The starting design was an 84-residue minibinder modelled against a dehydrogenase from Actinomycetes, with its last strand lying alongside a strand of the target.

Target sequence: MRGGAGGLHRGSARLPRRALPRADRRGGAVSGVTAVITGGASGIGAAVVESLAADGVRCVVVDLAEPAAPVAGVEYLSADVSTEEGNQALLDGLAGRGIARVEHLVHCAAVLHYSSFRETERAAWQRVLRVNLEGTIAITQTLVPLMGSGGRIVLFASGTVFKGPPNVFAYAASKAGVIGFARCLASELGDDGITVNVVAPGITATPMSELMSETEEANIAGRAIRRRAVPQDIVGSVRFLLSDAAAFVTGQTLCVDGGSVKH

Starting binder sequence: MSWEELKELLRKAVAEAKAKATPDQEWVEVKIHRPPDEKGPDPKENEFVGEVLKEYIEDEDDPDMTEDEWLRRIWNNLQFFRSN

Backbone model:
């Protein structure tokens, strides 16, 4: 029930039960912040990494893939964070770098599967749930012990949760699960000063869409801001949710899609 | 790109995946290389990396499947990592 708060008056105390020592930012530069970014070798994750590193945030990127254009000063780890072994490798890698505290978790790593309900085999949809939902729970559970007051968790869902298009049932289910998880976790971590929020991007270029040369015109027509999205369109929302200005924003899902979803 | 064009790229990618697969793997990596278009020949933008069950690749010799059916099954069950 109580860590360092033992013996305090309940009516006047706002101490967390047991939290990690907060990062010392007194008199220091913004560079006292460490971020773990999963899926940071490409796409939205890479754009987030580039932006945070430019602000002096110490970024540790965890991705199975190697980045095409590594960012100077950013530390890259190869691990599958959907597995217990990968999560332990991440902890070992952080410890080996002298990192005892994480201020930001940005979890972008996921798998996409596009196939009809009738043609999707059990192994395929089970893996989507295992990687996207169970993996999100596991990596968050792994890193929360390294987080304390001022901590920020940004998870990723998808506009597919709200729109329900065909051929993505397992993906959408996994991402809806992330939203539900984030709400419960936000309630549990609030007294620790940690926020938990979800970004739901709209449709962006994907390996499937690029290979099939699928038109984006119908998707663009369904937006209020009618243009092709780029990874940079998501970065500002992520940075806001990571910032001190978002201290009272938790448990929320923000659709960043040019107005395609209004919820 | 038509299915026939994609099927040719997929056939090549699957052959390479089969050659690299090890007995311990359950899911194997499939790398698809789209030929560069005339406007943007960045090689990294034309490499697409997915995964599929190794067992599906090994079913190449299933006498009850045509090659078209075999490659469609692989395509319909490919998963692509994304940083989203």
């Amino acid at each position: 029930m109580r860590g360092g708060a033992g013996g305090l008056h309940r009516g006047s105390a706002r101490l967390p039960r047991r939290a990690l020592p907060r990062a010392d930012r007194r008199g220091g530069a913004v560079s006292g912040v460490t971020a773990v970014i999963t899926g940071g070798a490409s796409g939205i994750g890479a754009a987030v990494v580039e932006s945070l590193a430019a602000d002096g945030v110490r970024c540790v990127v965890v991705d199975l893939a190697e980045p095409a254009a590594p960012v100077a000063g950013v530390e890259y780890l190869s691990a599958d964070v959907s597995t217990e072994e990968g999560n332990q490798a991440l902890l070992d890698g952080l410890a080996g770098r002298g990192i005892a505290r994480v201020e930001h978790l940005v979890h972008c790593a996921a798998v996409l599967h596009y196939s009809s309900f009738r043609e999707t085999e059990r192994a395929a949809w089970q893996r989507v749930l295992r990687v996207n939902l169970e993996g999100t729970i596991a990596i968050t559970q792994t890193l929360v012990p390294l987080m304390g007051s001022g901590g920020r968790i940004v998870l990723f869902a998808s506009g597919t949760v709200f729109k329900g298009p065909p051929n993505v049932f397992a993906y959408a289910a996994s991402k809806a699960g992330v939203i539900g998880f984030a709400r419960c976790l936000a309630s549990e971590l609030g007294d620790d000063g940690i926020t938990v929020n979800v970004v739901a991007p709209g449709i962006t270029a994907t390996p499937m869409s690029e290979l099939m040369s699928e038109t984006e015109e119908a998707n663009i027509a369904g937006r209020a801001i009618r243009r092709r999205a780029v990874p940079q369109d998501i970065v500002g929302s992520v940075r806001f949710l990571l910032s001190d200005a978002a201290a009272f924003v938790t448990g929320q899902t923000l659709c960043v899609d040019g107005g395609s979803v209004k919820h | 790109m038509s299915w026939e064009e994609l099927k040719e790229l997929l056939r090549k990618a699957v052959a390479e995946a089969k050659a690299k697969a090890t007995p311990d793997q359950e899911w194997v990596e499939v790398k698809i290389h789209r030929p560069p278009d005339e406007k943007g020949p960045d090689p990294k933008e034309n490499e697409f990396v997915g995964e599929v069950l190794k067992e599906y690749i090994e079913d190449e010799d299933d006498p009850d499947m045509t090659e078209d059916e075999w490659l469609r099954r692989i395509w319909n069950n490919l998963q692509f990592f994304r940083s989203n």

All structures and outcomes reported here were computed from a structural model and, though plausible, have not been checked by experiment.

Binder Phe80 and Arg82 paired through backbone hydrogen bonds with target Leu112 and Ala110. The binder's second and third helices met the region around target Glu119 and Glu121, while its second strand reached target Arg127, Pro207 and Leu211. Each variant below carried mutations in the binder and was compared with the best design so far.

Arg82→Ile ranked far better than the starting design. Arginine had hydrogen-bonded to target Tyr171, whereas isoleucine kept the strand pairing and nestled against target Ala110, Val111, Leu112 and Tyr171. This largely nonpolar patch probably suited a branched hydrocarbon better than a long, charged side chain. The mutation was carried forward.

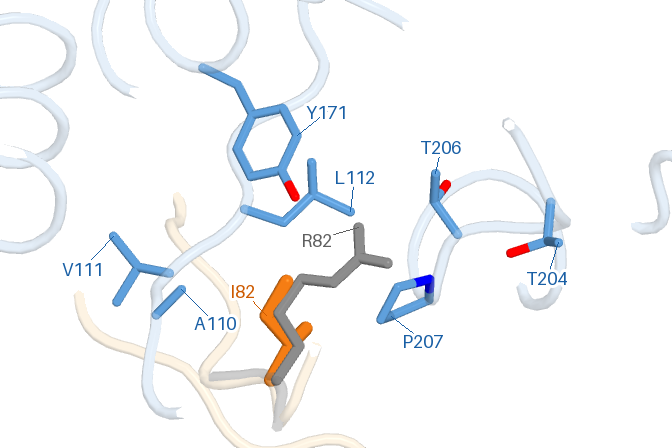
Arg82→Ile is shown with the old side chain in gray, the new one in orange and target residues, including Ala110, Val111, Leu112 and Tyr171, in blue. These views use one predicted model apiece and draw its polar contacts as dashes; the text counts only contacts that most of the models share.

Glu51→Tyr + Asn76→Lys was strongly disfavored by the calculation. Binder Glu51, in the second strand, had formed a salt bridge with target Arg127, and binder Asn76, in the third helix, had hydrogen-bonded to target Ser115 and Glu119. The variant could not be placed reliably on the target, so no new contacts were available to explain the result.

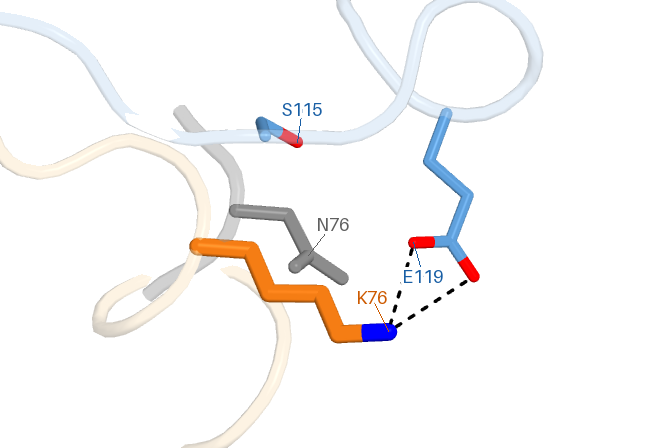
Asn76→Lys is shown with target Ser115 and Glu119.

Asn77→Ser was inferior by the score. From the third helix, asparagine had hydrogen-bonded to the backbone of target Glu121 and rested against target Ala124. Serine only grazed target His113, suggesting that it was too short to span the same gap.

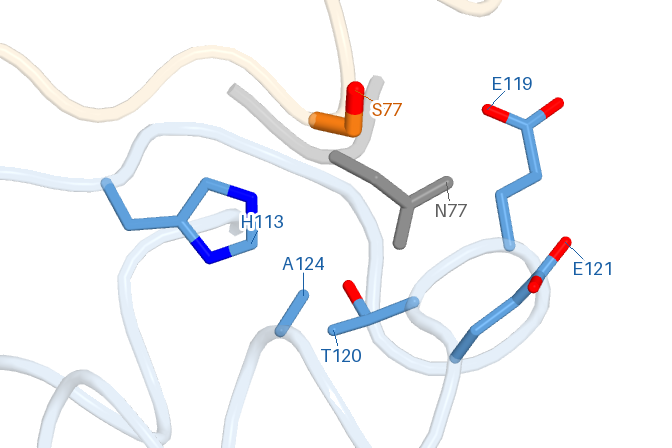
Asn77→Ser appears beside target His113, Glu121 and Ala124.

The calculation favored Lys44→Val + Gln79→Pro. Neither lysine nor valine at loop position 44 made lasting contact with the target in this comparison. In the last strand, proline stayed against target Val111, His113 and Arg127 and exchanged target Ala124 for Val128. A less polar residue may have suited these valines, although its effect was not isolated. Both mutations were kept.

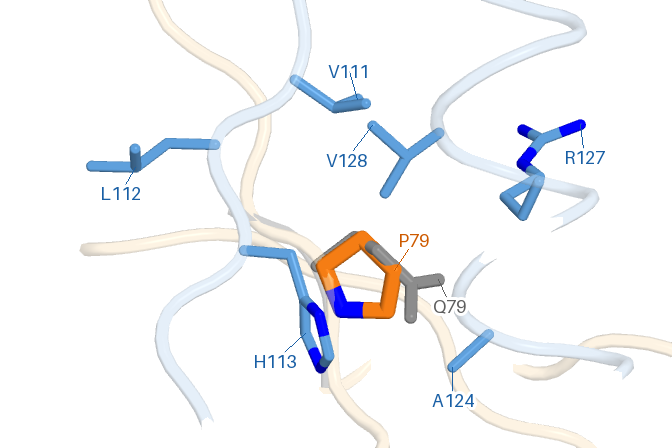
Gln79→Pro is drawn among target Val111, His113, Ala124, Arg127 and Val128.

Tyr56→Lys + Phe80→Arg was predicted to weaken binding greatly. In the second helix, tyrosine had lain against target Glu121 and hydrogen-bonded to it, and lysine formed a salt bridge instead. Arginine preserved the backbone pairing with target Leu112 but lost the phenyl ring's contact with target Met208. The new charges apparently could not replace the aromatic packing, though either mutation could have dominated.

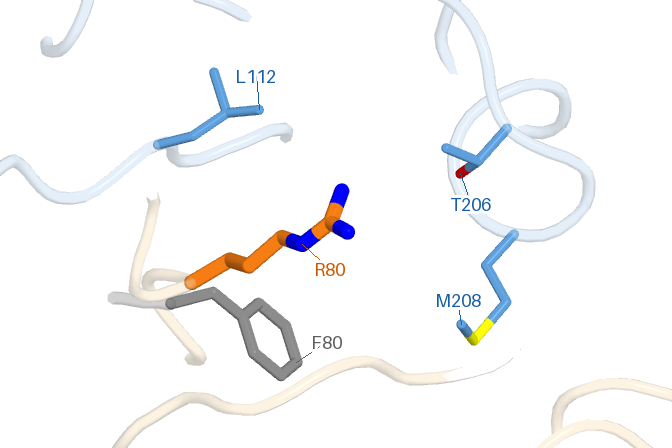
Phe80→Arg is shown with target Leu112, Thr206 and Met208.

Asn76→Thr + Asn84→Tyr ranked worse. Threonine retained the backbone hydrogen bonds of position 76 but lost the side-chain bonds to target Ser115 and Glu119. At the binder's C-terminus, tyrosine added contacts with target residues including Ile44, Phe156 and Lys175. The loss in the helix may have outweighed these gains, or the bulky ring may itself have fitted poorly.

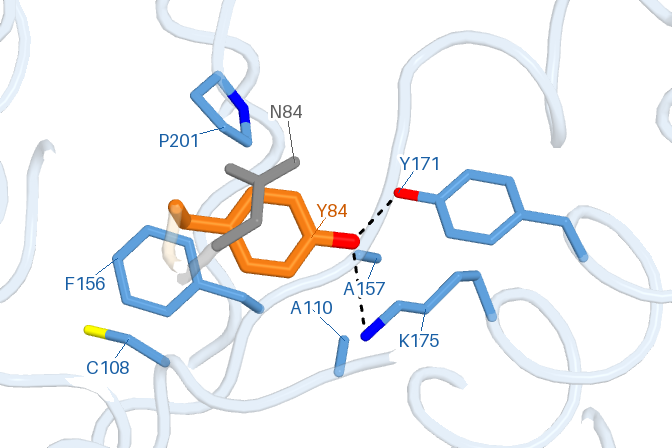
Asn84→Tyr appears with target Cys108, Phe156, Tyr171 and Lys175.

Asn84→Gln left the ranking essentially unchanged. Glutamine kept the backbone pairing with target Cys108 and the hydrogen bond to target Tyr171, and its extra reach to target Phe156 seemed to add little. Asparagine was retained.

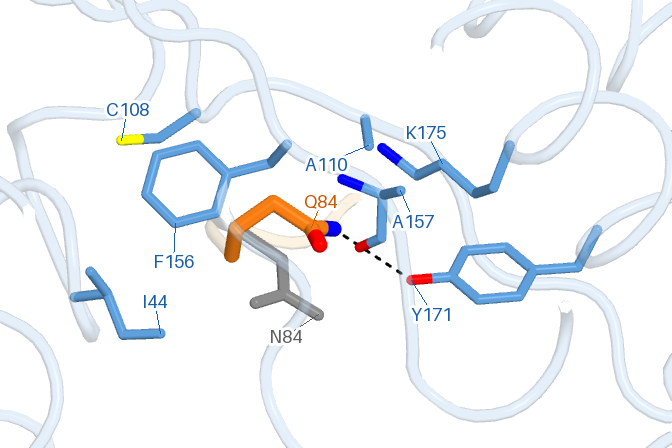
Asn84→Gln is drawn beside target Cys108, Phe156 and Tyr171.

Gly40→Tyr + Pro79→Leu was predicted to strengthen binding. The loop glycine had only brushed target Arg228, whereas tyrosine hydrogen-bonded to the backbone of target Thr206 and lay against target Pro207 and Glu210. Neighboring binder Lys39 gained salt bridges with target Glu210 and Glu216. Leucine kept proline's contacts and added target Ala124, and it generally fits a strand better than proline does. Either site could have supplied the benefit, and both mutations were carried forward.

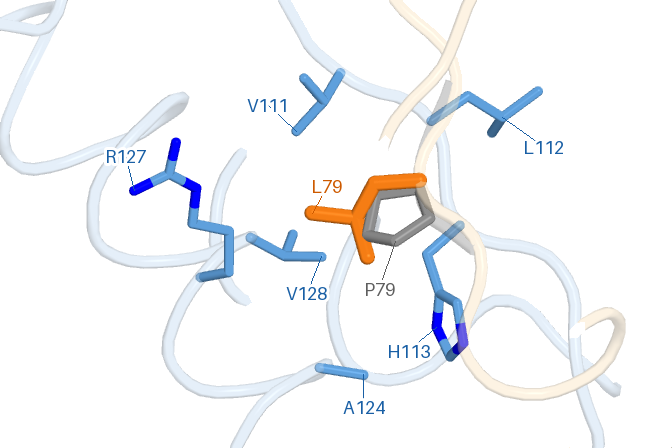
Pro79→Leu is shown among target Val111, His113, Ala124, Arg127 and Val128.

The calculation was indifferent to Asn46→Met. This loop position went from a glancing contact with target Pro207 to a fuller one, while binder Arg34 gave up packing against target Glu210 and Leu211 and hydrogen-bonded to the backbone of target Pro207. Gains and losses may have balanced, and the mutation was not kept.

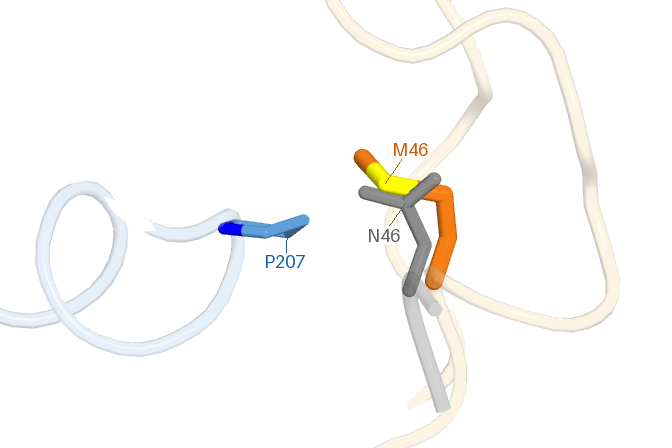
Asn46→Met appears next to target Pro207.

By the score, Tyr56→Lys + Leu79→Phe was far inferior. Lysine again replaced tyrosine's packing and hydrogen bond at target Glu121 with a salt bridge, while phenylalanine touched the same target residues as leucine. Since both variants containing Tyr56→Lys fell sharply, losing the tyrosine was a plausible cause, but crowding by the larger ring at position 79 could not be excluded.

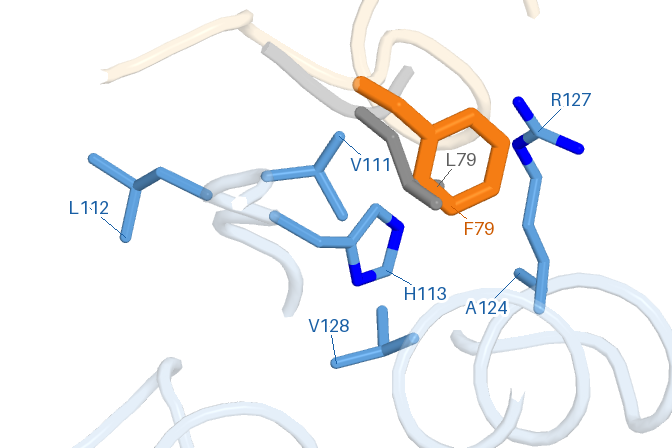
Leu79→Phe is drawn with target Val111, His113, Ala124, Arg127 and Val128.

The calculation disfavored Asn76→Arg + Ile82→Met. Arginine gained a salt bridge with target Glu119 but gave up the side-chain hydrogen bond to target Ser115. Methionine covered most of isoleucine's patch but lost contact with target Met208. Both replacements were more flexible than the originals and may have been harder to hold in place.

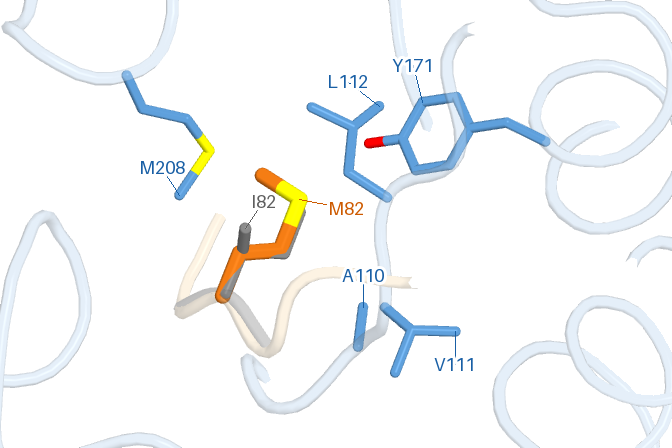
Ile82→Met is shown with target Ala110, Val111, Leu112, Tyr171 and Met208.

With Tyr40→Asn + Asn76→Arg, the design ranked worse. Asparagine at position 40 found no stable partner where tyrosine had met target Thr206, Pro207 and Glu210, and binder Lys39 lost its salt bridges. Arginine still touched target Glu119 but no longer hydrogen-bonded to target Ser115. Losses at both sites may have contributed.

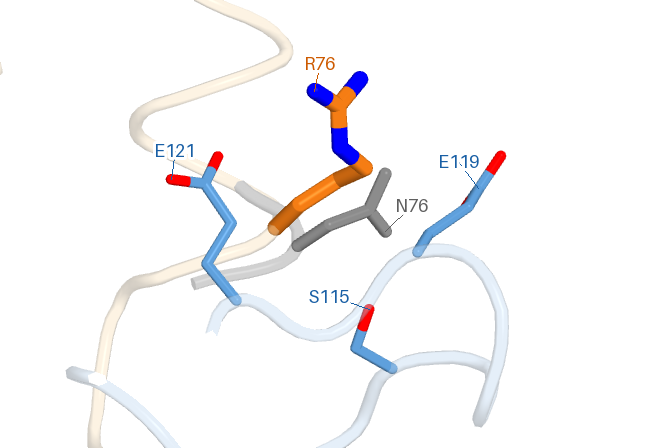
Asn76→Arg appears beside target Ser115, Glu119 and Glu121.

Weaker binding was predicted for Leu78→Ile + Ile82→Asp. Loop position 78 made only marginal contact with target Leu112 and His113 in either form. Aspartate kept the backbone pairing with target Ala110 but lost all of isoleucine's side-chain packing, making a charge at this nonpolar patch the likelier cause.

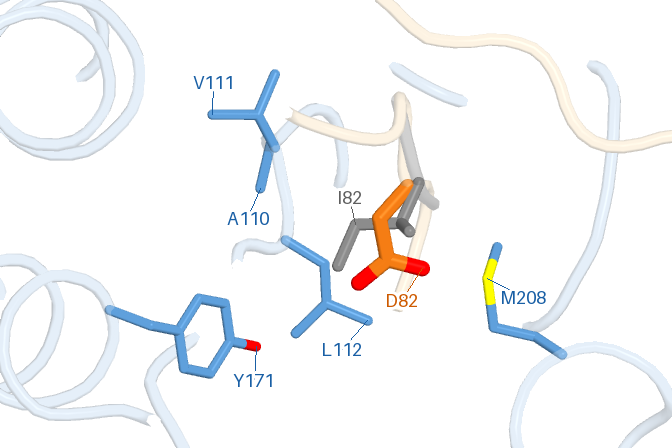
Ile82→Asp is drawn among target Ala110, Val111, Leu112, Tyr171 and Met208.

Glu51→Gln + Asn77→Ser was inferior by the score. Glutamine reduced the salt bridge with target Arg127 to a hydrogen bond, and serine again lost the bond to the backbone of target Glu121. Because Asn77→Ser alone had been disfavored in an earlier design, the cost of removing the charge at position 51 remained uncertain.

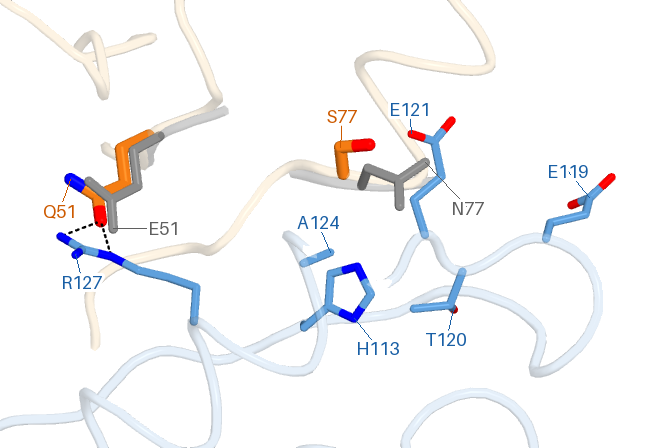
Asn77→Ser and Glu51→Gln are shown with target His113, Glu121, Ala124 and Arg127.

The best design overall was the variant that introduced Gly40→Tyr + Pro79→Leu. It differed from the start by Gly40→Tyr + Lys44→Val + Gln79→Leu + Arg82→Ile, ranked far better than the start, and had a confidently predicted interface.

Final binder sequence: MSWEELKELLRKAVAEAKAKATPDQEWVEVKIHRPPDEKYPDPVENEFVGEVLKEYIEDEDDPDMTEDEWLRRIWNNLLFFISN

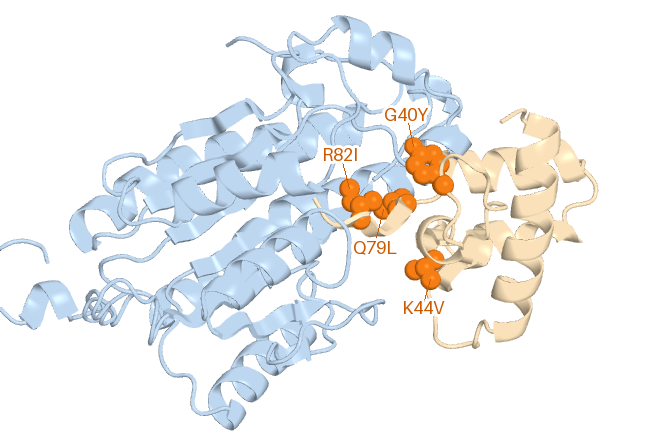
The final complex is shown with the target in pale blue, the binder in pale orange and the side chains that differ from the start as orange spheres.

Against this target, the predictions favored a binder strand paired with target Cys108, Ala110 and Leu112 and bearing nonpolar side chains. The clearest preference was for isoleucine at binder position 82, against target Val111, Leu112 and Tyr171. Combined mutations also pointed, less directly, to leucine at binder position 79 near target Val128, phenylalanine at 80 against target Met208, and tyrosine at 40 beside target Pro207. Around target Ser115, Glu119 and Glu121, the better-ranked designs used neutral hydrogen-bonding side chains: asparagine at binder position 77 and, on the evidence of paired mutations, asparagine at 76 and tyrosine at 56. They also kept binder Glu51 opposite target Arg127.

The predictions argued against charged residues at binder positions 56, 76, 80 and 82, even where a salt bridge formed, and against shortening position 77 to serine. Extra contact from methionine at 46 or glutamine at 84 brought no computed advantage.